Side-chain choices for a minibinder against a FAS1-like dehydratase domain

This site on a bacterial FAS1-like dehydratase domain-containing protein asks a binder to satisfy two kinds of chemistry at once: the backbone hydrogen-bonding groups along a strand, and a neighbouring surface where nonpolar and charged side chains intermingle. All structures and binding effects described here are predictions and may be mistaken.

Target sequence: MLSPPVAKINPPGVPIERGKIHEFACSIYDDNPLYHDLEAAKAAGLPSVVAPPTYTSVQAFFFDPKDAGAILESGLDLDLRFVLHGGQEFYFERPIFAGDVLTAHQGEMRTYEKEGKRGGLMKFAEMESYYTDENDEVVLRVKNILIQTAGVVKK

Starting binder, 68 residues: SRREAKMAELEPIFERMIARFENDPRVRRRLILIVPGPDALADDVTVTVTLEPKGGQLILRYHFDYNN

Folding the sequences together gives this model.
């Protein structure tokens, strides 16, 4: 069970702004003009610059800082010394553009186990979030995947 | 349907956005958040990136492979 949220510093409805999109794209060395140049975006048929597809990975833009520890507070038995990033999946109903106003929601968290290639038990944690627009319609669902290995391959 | 036609218009835009991941390892590596652990090394991560239109959605997946 997730802990109740503590004090919130982000308002409901976070505006998606051109400047933040520009800065995020710079931080990942992505010079695609669709992120930086309004004229290029409009020439490509977009209503404004587009957010890079992984923009919502910066959870601090959308969640209060204390929610960053939510997986540990959920009672998931993870040893961070053995946890690897398994990947992310982004389910877009549409792109996110500057001018959008989005609200982030924590979704389901689940764990499961699989036998690894070398044997031994691998524990997976999937953490979901979703983003709604001003009409309460989902724009994007995100699944984050963490993998905990046993630390030692067993037969 | 209208939703499927709208998504088909958007798919080429998404394809242009993700082409950067496939062509620039610095961008791909910068998006990988590596949780520290014994012998966890970011240099040996292989990222598989796929883009799949399905059911009126556009699905971007990237998965990490640590098999060196």
């Amino acid at each position: 069970m997730l802990s109740p949220p503590v004090a919130k510093i982000n308002p409901p409805g976070v505006p998606i702004e051109r400047g933040k999109i520009h800065e995020f794209a710079c931080s990942i060395y992505d010079d695609n003009p669709l992120y930086h140049d309004l004229e290029a975006a409009k020439a490509a048929g977009l209503p404004s610059v587009v957010a890079p597809p992984t923009y919502t990975s910066v959870q601090a833009f959308f969640f209060d800082p204390k929610d960053a520890g939510a997986i540990l507070e959920s009672g998931l038995d993870l040893d961070l010394r053995f946890v690897l990033h398994g990947g992310q999946e982004f389910y877009f109903e549409r792109p996110i553009f500057a001018g959008d106003v989005l609200t982030a929601h924590q979704g389901e968290m689940r764990t499961y186990e699989k036998e690894g290639k070398r044997g031994g038990l691998m524990k997976f944690a999937e953490m979901e979030s979703y983003y709604t627009d001003e009409n309460d319609e989902v724009v994007l669902r995100v699944k984050n995947i963490l993998i905990q290995t046993a630390g030692v391959v067993k037969k | 349907s209208r939703r499927e036609a709208k998504m088909a218009e958007l798919e080429p835009i998404f394809e242009r956005m993700i082409a950067r991941f496939e062509n620039d390892p610095r961008v791909r590596r910068r998006l990988i958040l590596i949780v520290p652990g014994p012998d966890a090394l970011a240099d040996d991560v292989t990222v598989t990136v796929t883009l799949e239109p399905k059911g009126g959605q556009l699905i971007l997946r990237y998965h990490f492979d640590y098999n060196n």

At the start, the binder's second strand pairs with the backbone of target G86, Q88, F90 and F92. Its first helix stretches from target P95 toward D30, and its second rests against target I28 and Y29. Each trial modifies the parent sequence, meaning the best design so far, and is compared with it.

Trial 1 combines R20->K in the first helix with F64->A in the second strand, and predicted binding is about the same. Lysine keeps the hydrogen bond to the backbone of target Y29 and the salt bridge to D31, but not the bridge to D30. Alanine gives up packing against target H85 and G87 while preserving the backbone pairing with G86, which may matter more than the ring. Neither substitution is kept.

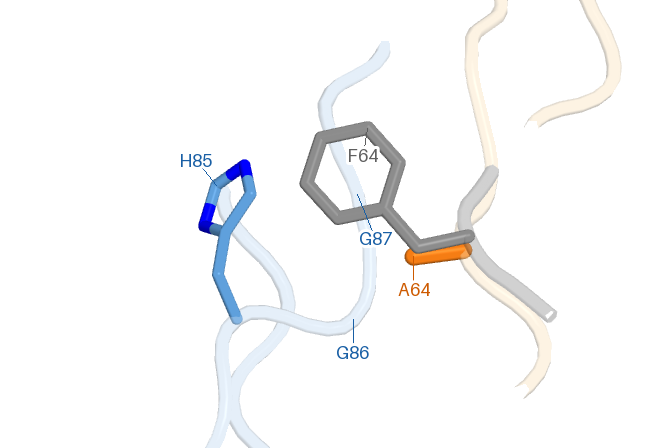
Binder F64->A beside target H85, G86 and G87, with the old side chain gray, the new one orange and target residues blue. These views use one predicted model apiece and draw its polar contacts as dashes; only those that persist from model to model count as bonds in the text.

Trial 2, F14->L in the first helix, leaves the prediction essentially level. Phenylalanine lies against target F92 and P95, whereas leucine only grazes P95. The aromatic contacts appear dispensable, but the parent sequence stays as it is.

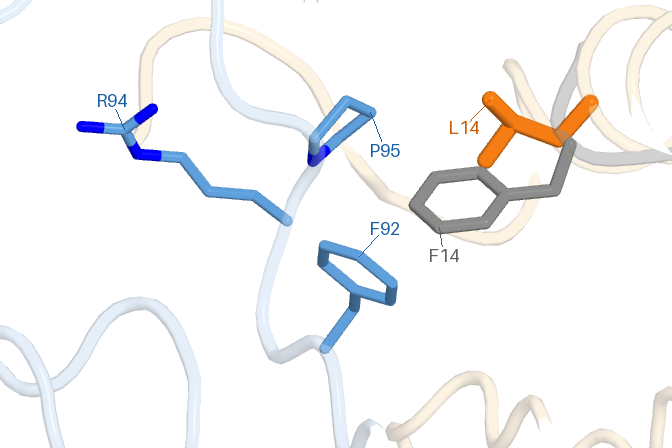
Binder F14->L with target F92, R94 and P95.

In trial 3, F21->V makes no appreciable predicted difference. This first-helix ring only brushes target T54, and valine has no consistent partner, so there is probably little direct contact to lose. F21 stays.

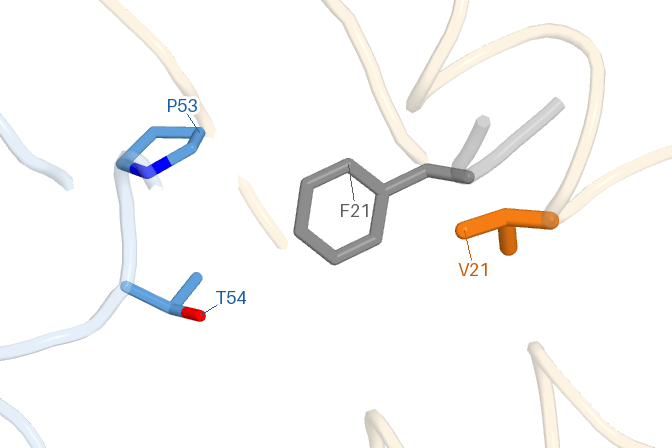
Binder F21->V near target P53 and T54.

Trial 4 pairs L31->I in the second helix with G56->T in a loop, and the predicted effect is neutral. Position 31 trades packing against target T54 for I28, plausibly an even exchange. Threonine, like the glycine before it, remains at the fringe near target E93. Both substitutions are set aside.

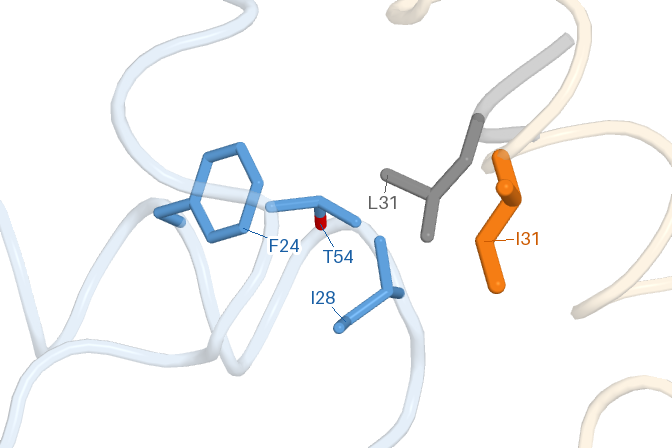
Binder L31->I among target F24, I28 and T54.

Trial 5 introduces K6->E and E9->V in the first helix and gives a predicted gain. Neither old residue holds a contact with the target. Now E6 lies against target P95 and F97, and V9 meets target L46, a natural partner for a small nonpolar side chain. The binder also shifts: its I13 moves from target L46 to L34 and Y35, and its R16 forms a salt bridge with target D31. Engaging more of the helix may explain the gain, though the two substitutions cannot be credited separately. Both enter the parent sequence.

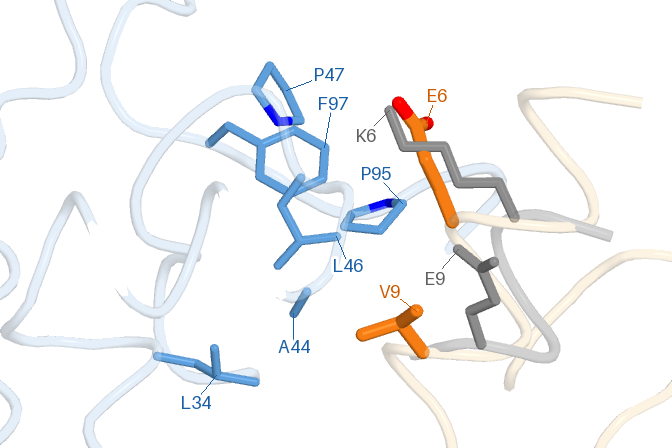
Binder K6->E and E9->V near target L46, P95 and F97, with the old binder laid onto the new pose.

With Y62->F in the second strand, trial 6 yields a predicted gain. Both rings sit against target T54 and F90, and the backbone pairing with Q88 persists. The tyrosine's side-chain hydrogen bond to target Q88, present at the start, is already absent in the parent sequence, so removing the hydroxyl may avoid burying an unsatisfied polar group. Binder L31 also regains contact with target T54. F62 is carried forward.

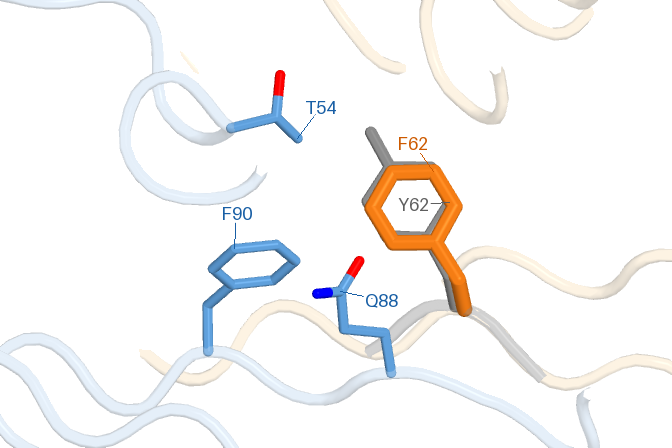
Binder Y62->F with target T54, Q88 and F90.

Trial 7 makes E6->R and V9->Y, and the result is a predicted loss. Arginine lets go of target P95, and the bulky tyrosine merely skims G45 and L46 where valine sits firmly against L46. Hydrogen bonds from binder R30 to target Y29 and from binder H63 to target E89 also disappear. Poorer seating of the first helix is a likely cause, with either substitution potentially responsible. E6 and V9 remain.

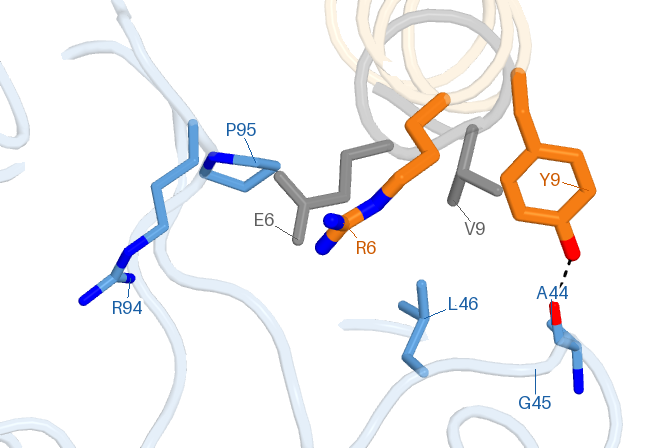
Binder E6->R and V9->Y near target G45, L46 and P95.

Trial 8, R30->L in the second helix, is a predicted tie. Arginine lies across target I28 and Y29 and hydrogen-bonds to Y29, while leucine retains only the I28 contact. The interaction with Y29 seems to add little on balance. The parent sequence keeps R30.

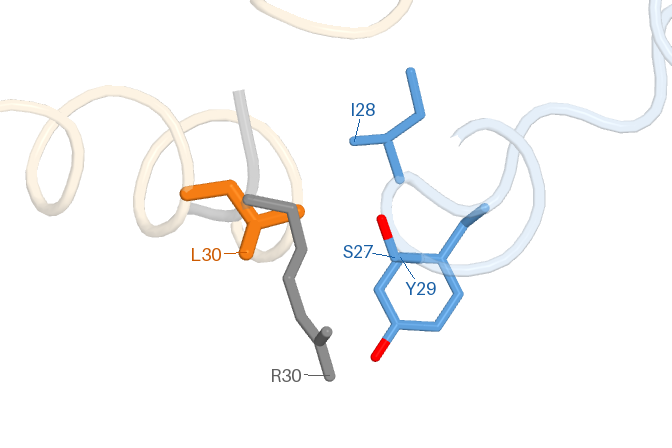
Binder R30->L beside target S27, I28 and Y29.

In trial 9, H63->Q and N68->Q together produce no clear predicted change. In the second strand, position 63 loses its hydrogen bond and packing with target E89, leaving faint contact with G86 and G87. At the binder's tail, a glancing contact with target R118 becomes a backbone hydrogen bond. These effects may cancel or may both be small, and neither substitution is adopted.

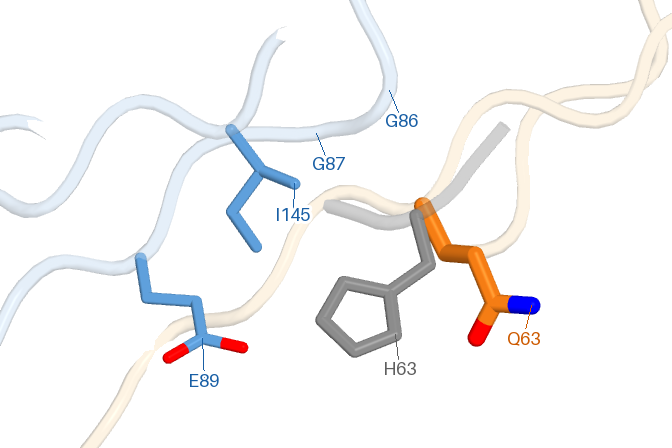
Binder H63->Q with target G86, G87, E89 and I145.

Trial 10 places Y66->W in the loop after the second strand, and predicted binding holds steady. Either residue rests on target L84 and hydrogen-bonds to the backbone of H85. Both are aromatic hydrogen-bond donors, which probably makes them interchangeable here. Y66 is retained.

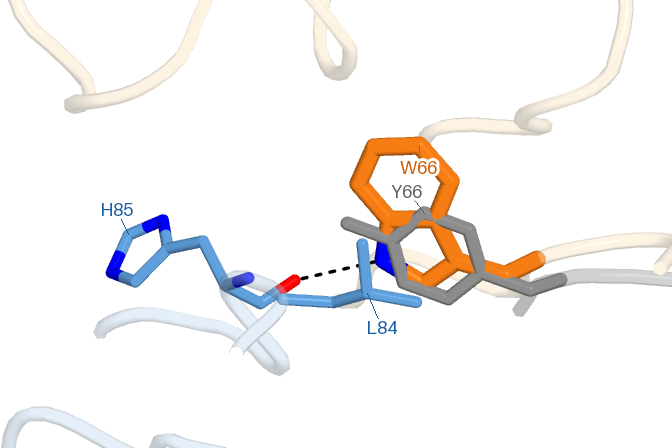
Binder Y66->W beside target L84 and H85.

Trial 11, Q57->E in the second strand, comes out about even in the prediction. Glutamine hydrogen-bonds to target E93. Glutamate instead puts a negative charge beside that acid, while gaining a salt bridge to target R141 and packing against Y91. Attraction and repulsion plausibly offset each other, and Q57 stays.

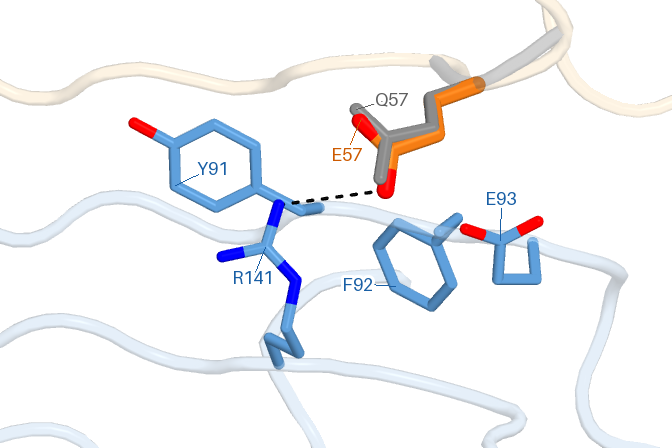
Binder Q57->E among target Y91, E93 and R141.

In trial 12, F14->I brings a predicted gain. Old and new side chains both touch target P53 and F92, and the only added interaction is a distant salt bridge from binder D65 to target K117. The local contacts do not explain the result. Leucine is neutral here in an earlier parent sequence, so side-chain shape or the shifted pose may matter more than size. I14 is kept.

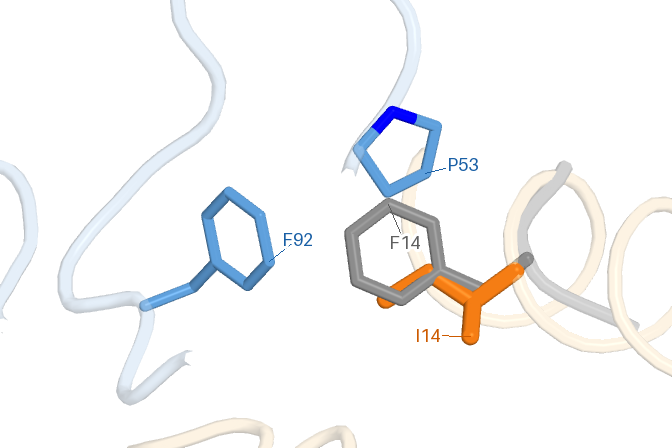
Binder F14->I with target P53 and F92.

Trial 13 makes I32->T and L33->N in the second helix, for a predicted gain. Position 32 has no lasting target contact in either form. At position 33, a leucine that just reaches target S57 gives way to an asparagine that hydrogen-bonds to the backbone of S27. Elsewhere, binder I13 adds contact with target V50 and binder R3 approaches the like-charged target R94, while the salt bridges from binder R20 and D65 lapse. Polar residues may suit these lightly packed positions, but their separate contributions are unknown. Both join the parent sequence.

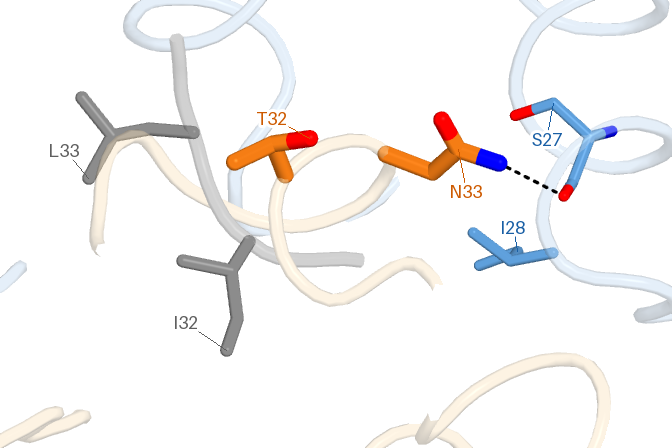
Binder I32->T and L33->N with target S27 and I28, the old binder laid onto the new pose.

Trial 14, I13->K in the first helix, causes a large predicted loss. Isoleucine nestles among target L34, Y35 and V50, whereas lysine contacts N32 and L34 and leaves the other two. Binder L10 and I14 both lose target F92, and binder R16 loses its salt bridge to target D30. This nonpolar patch probably cannot accommodate a charge, and the disturbance appears to spread along the helix. I13 stays.

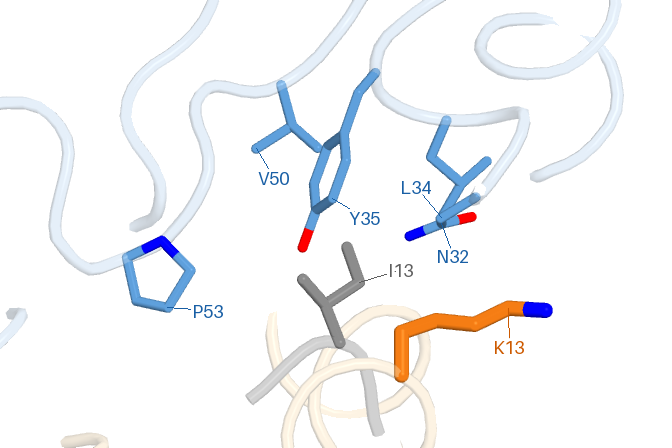
Binder I13->K among target N32, L34, Y35 and V50.

Trial 15 joins P36->L in the second helix with F64->A and produces a predicted gain. Proline contacts target S57 and Q88, while leucine lies against G87, one of the residues that the F64 ring vacates. A64 preserves the backbone pairing with target G86, and binder R3 exchanges its contact with target R94 for a salt bridge to E93. Since F64->A brings no gain alongside R20->K, leucine may supply the benefit or may use room that alanine opens. Neither is tested alone, and both are carried forward.

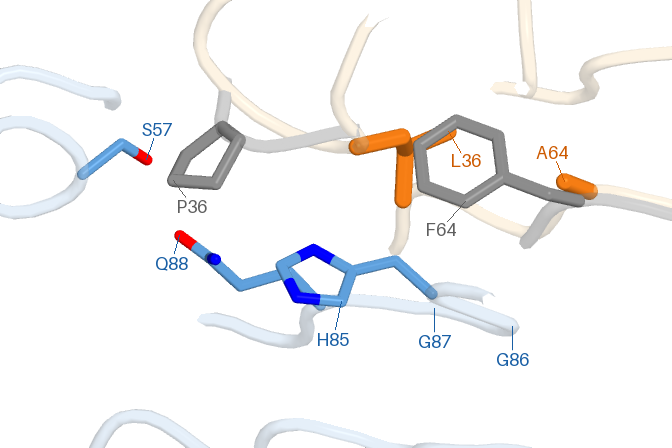
Binder P36->L and F64->A with target S57 and H85 through Q88.

Trial 16 combines R30->E and H63->N, with little predicted effect. Glutamate still lies against target I28 and Y29 but lacks arginine's hydrogen bonds to S27 and Y29. Asparagine loses histidine's hold on target E89. Together with trials 8 and 9, this suggests that these side-chain hydrogen bonds are optional. The parent sequence is unchanged.

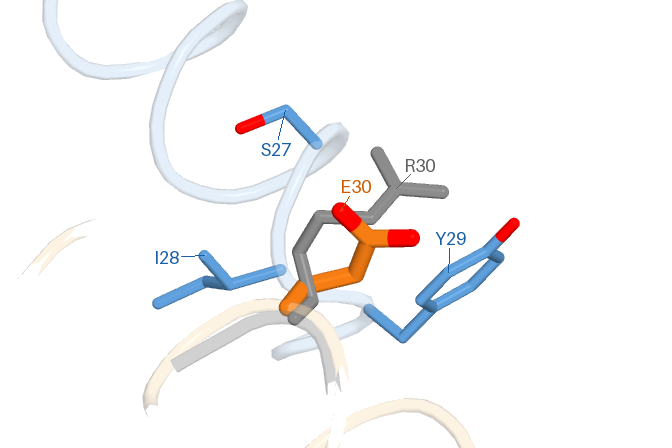
Binder R30->E beside target S27, I28 and Y29.

The best design overall comes from trial 15 and represents a large predicted gain over the start. It carries K6->E, E9->V, F14->I, I32->T, L33->N, P36->L, Y62->F and F64->A.

Final sequence: SRREAEMAVLEPIIERMIARFENDPRVRRRLTNIVLGPDALADDVTVTVTLEPKGGQLILRFHADYNN

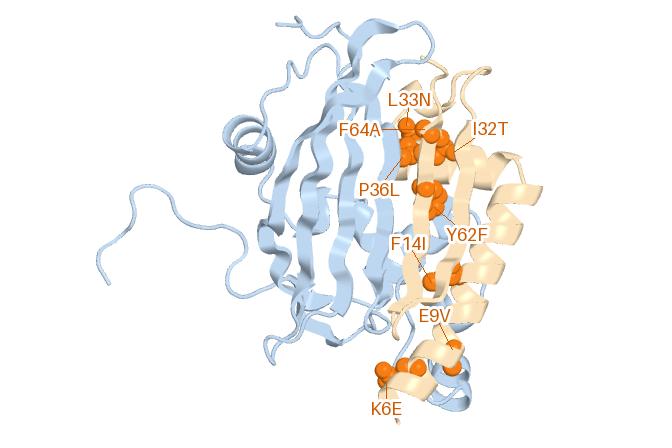
The whole final complex, with the target pale blue, the binder pale orange and side chains that differ from the start as orange spheres.

The predictions favor a binder whose positions 58, 60, 62 and 64 pair through the backbone with target F92, F90, Q88 and G86. Along that strand they prefer phenylalanine to tyrosine at 62, against target T54 and F90, and favor alanine at 64 when it comes with leucine at 36. In the first helix they favor aliphatic side chains: I13 against target L34, Y35 and V50, I14 against target P53 and F92, and V9 against target L46, accompanied by binder E6. In the second helix, the polar pair T32 and N33 is preferred.

Binder positions 30 and 63 tolerate the replacements tried, and 66 accepts either tyrosine or tryptophan. The changes to avoid, on these predictions, are arginine at 6 combined with tyrosine at 9 and, above all, lysine at 13, where the target presents a nonpolar patch.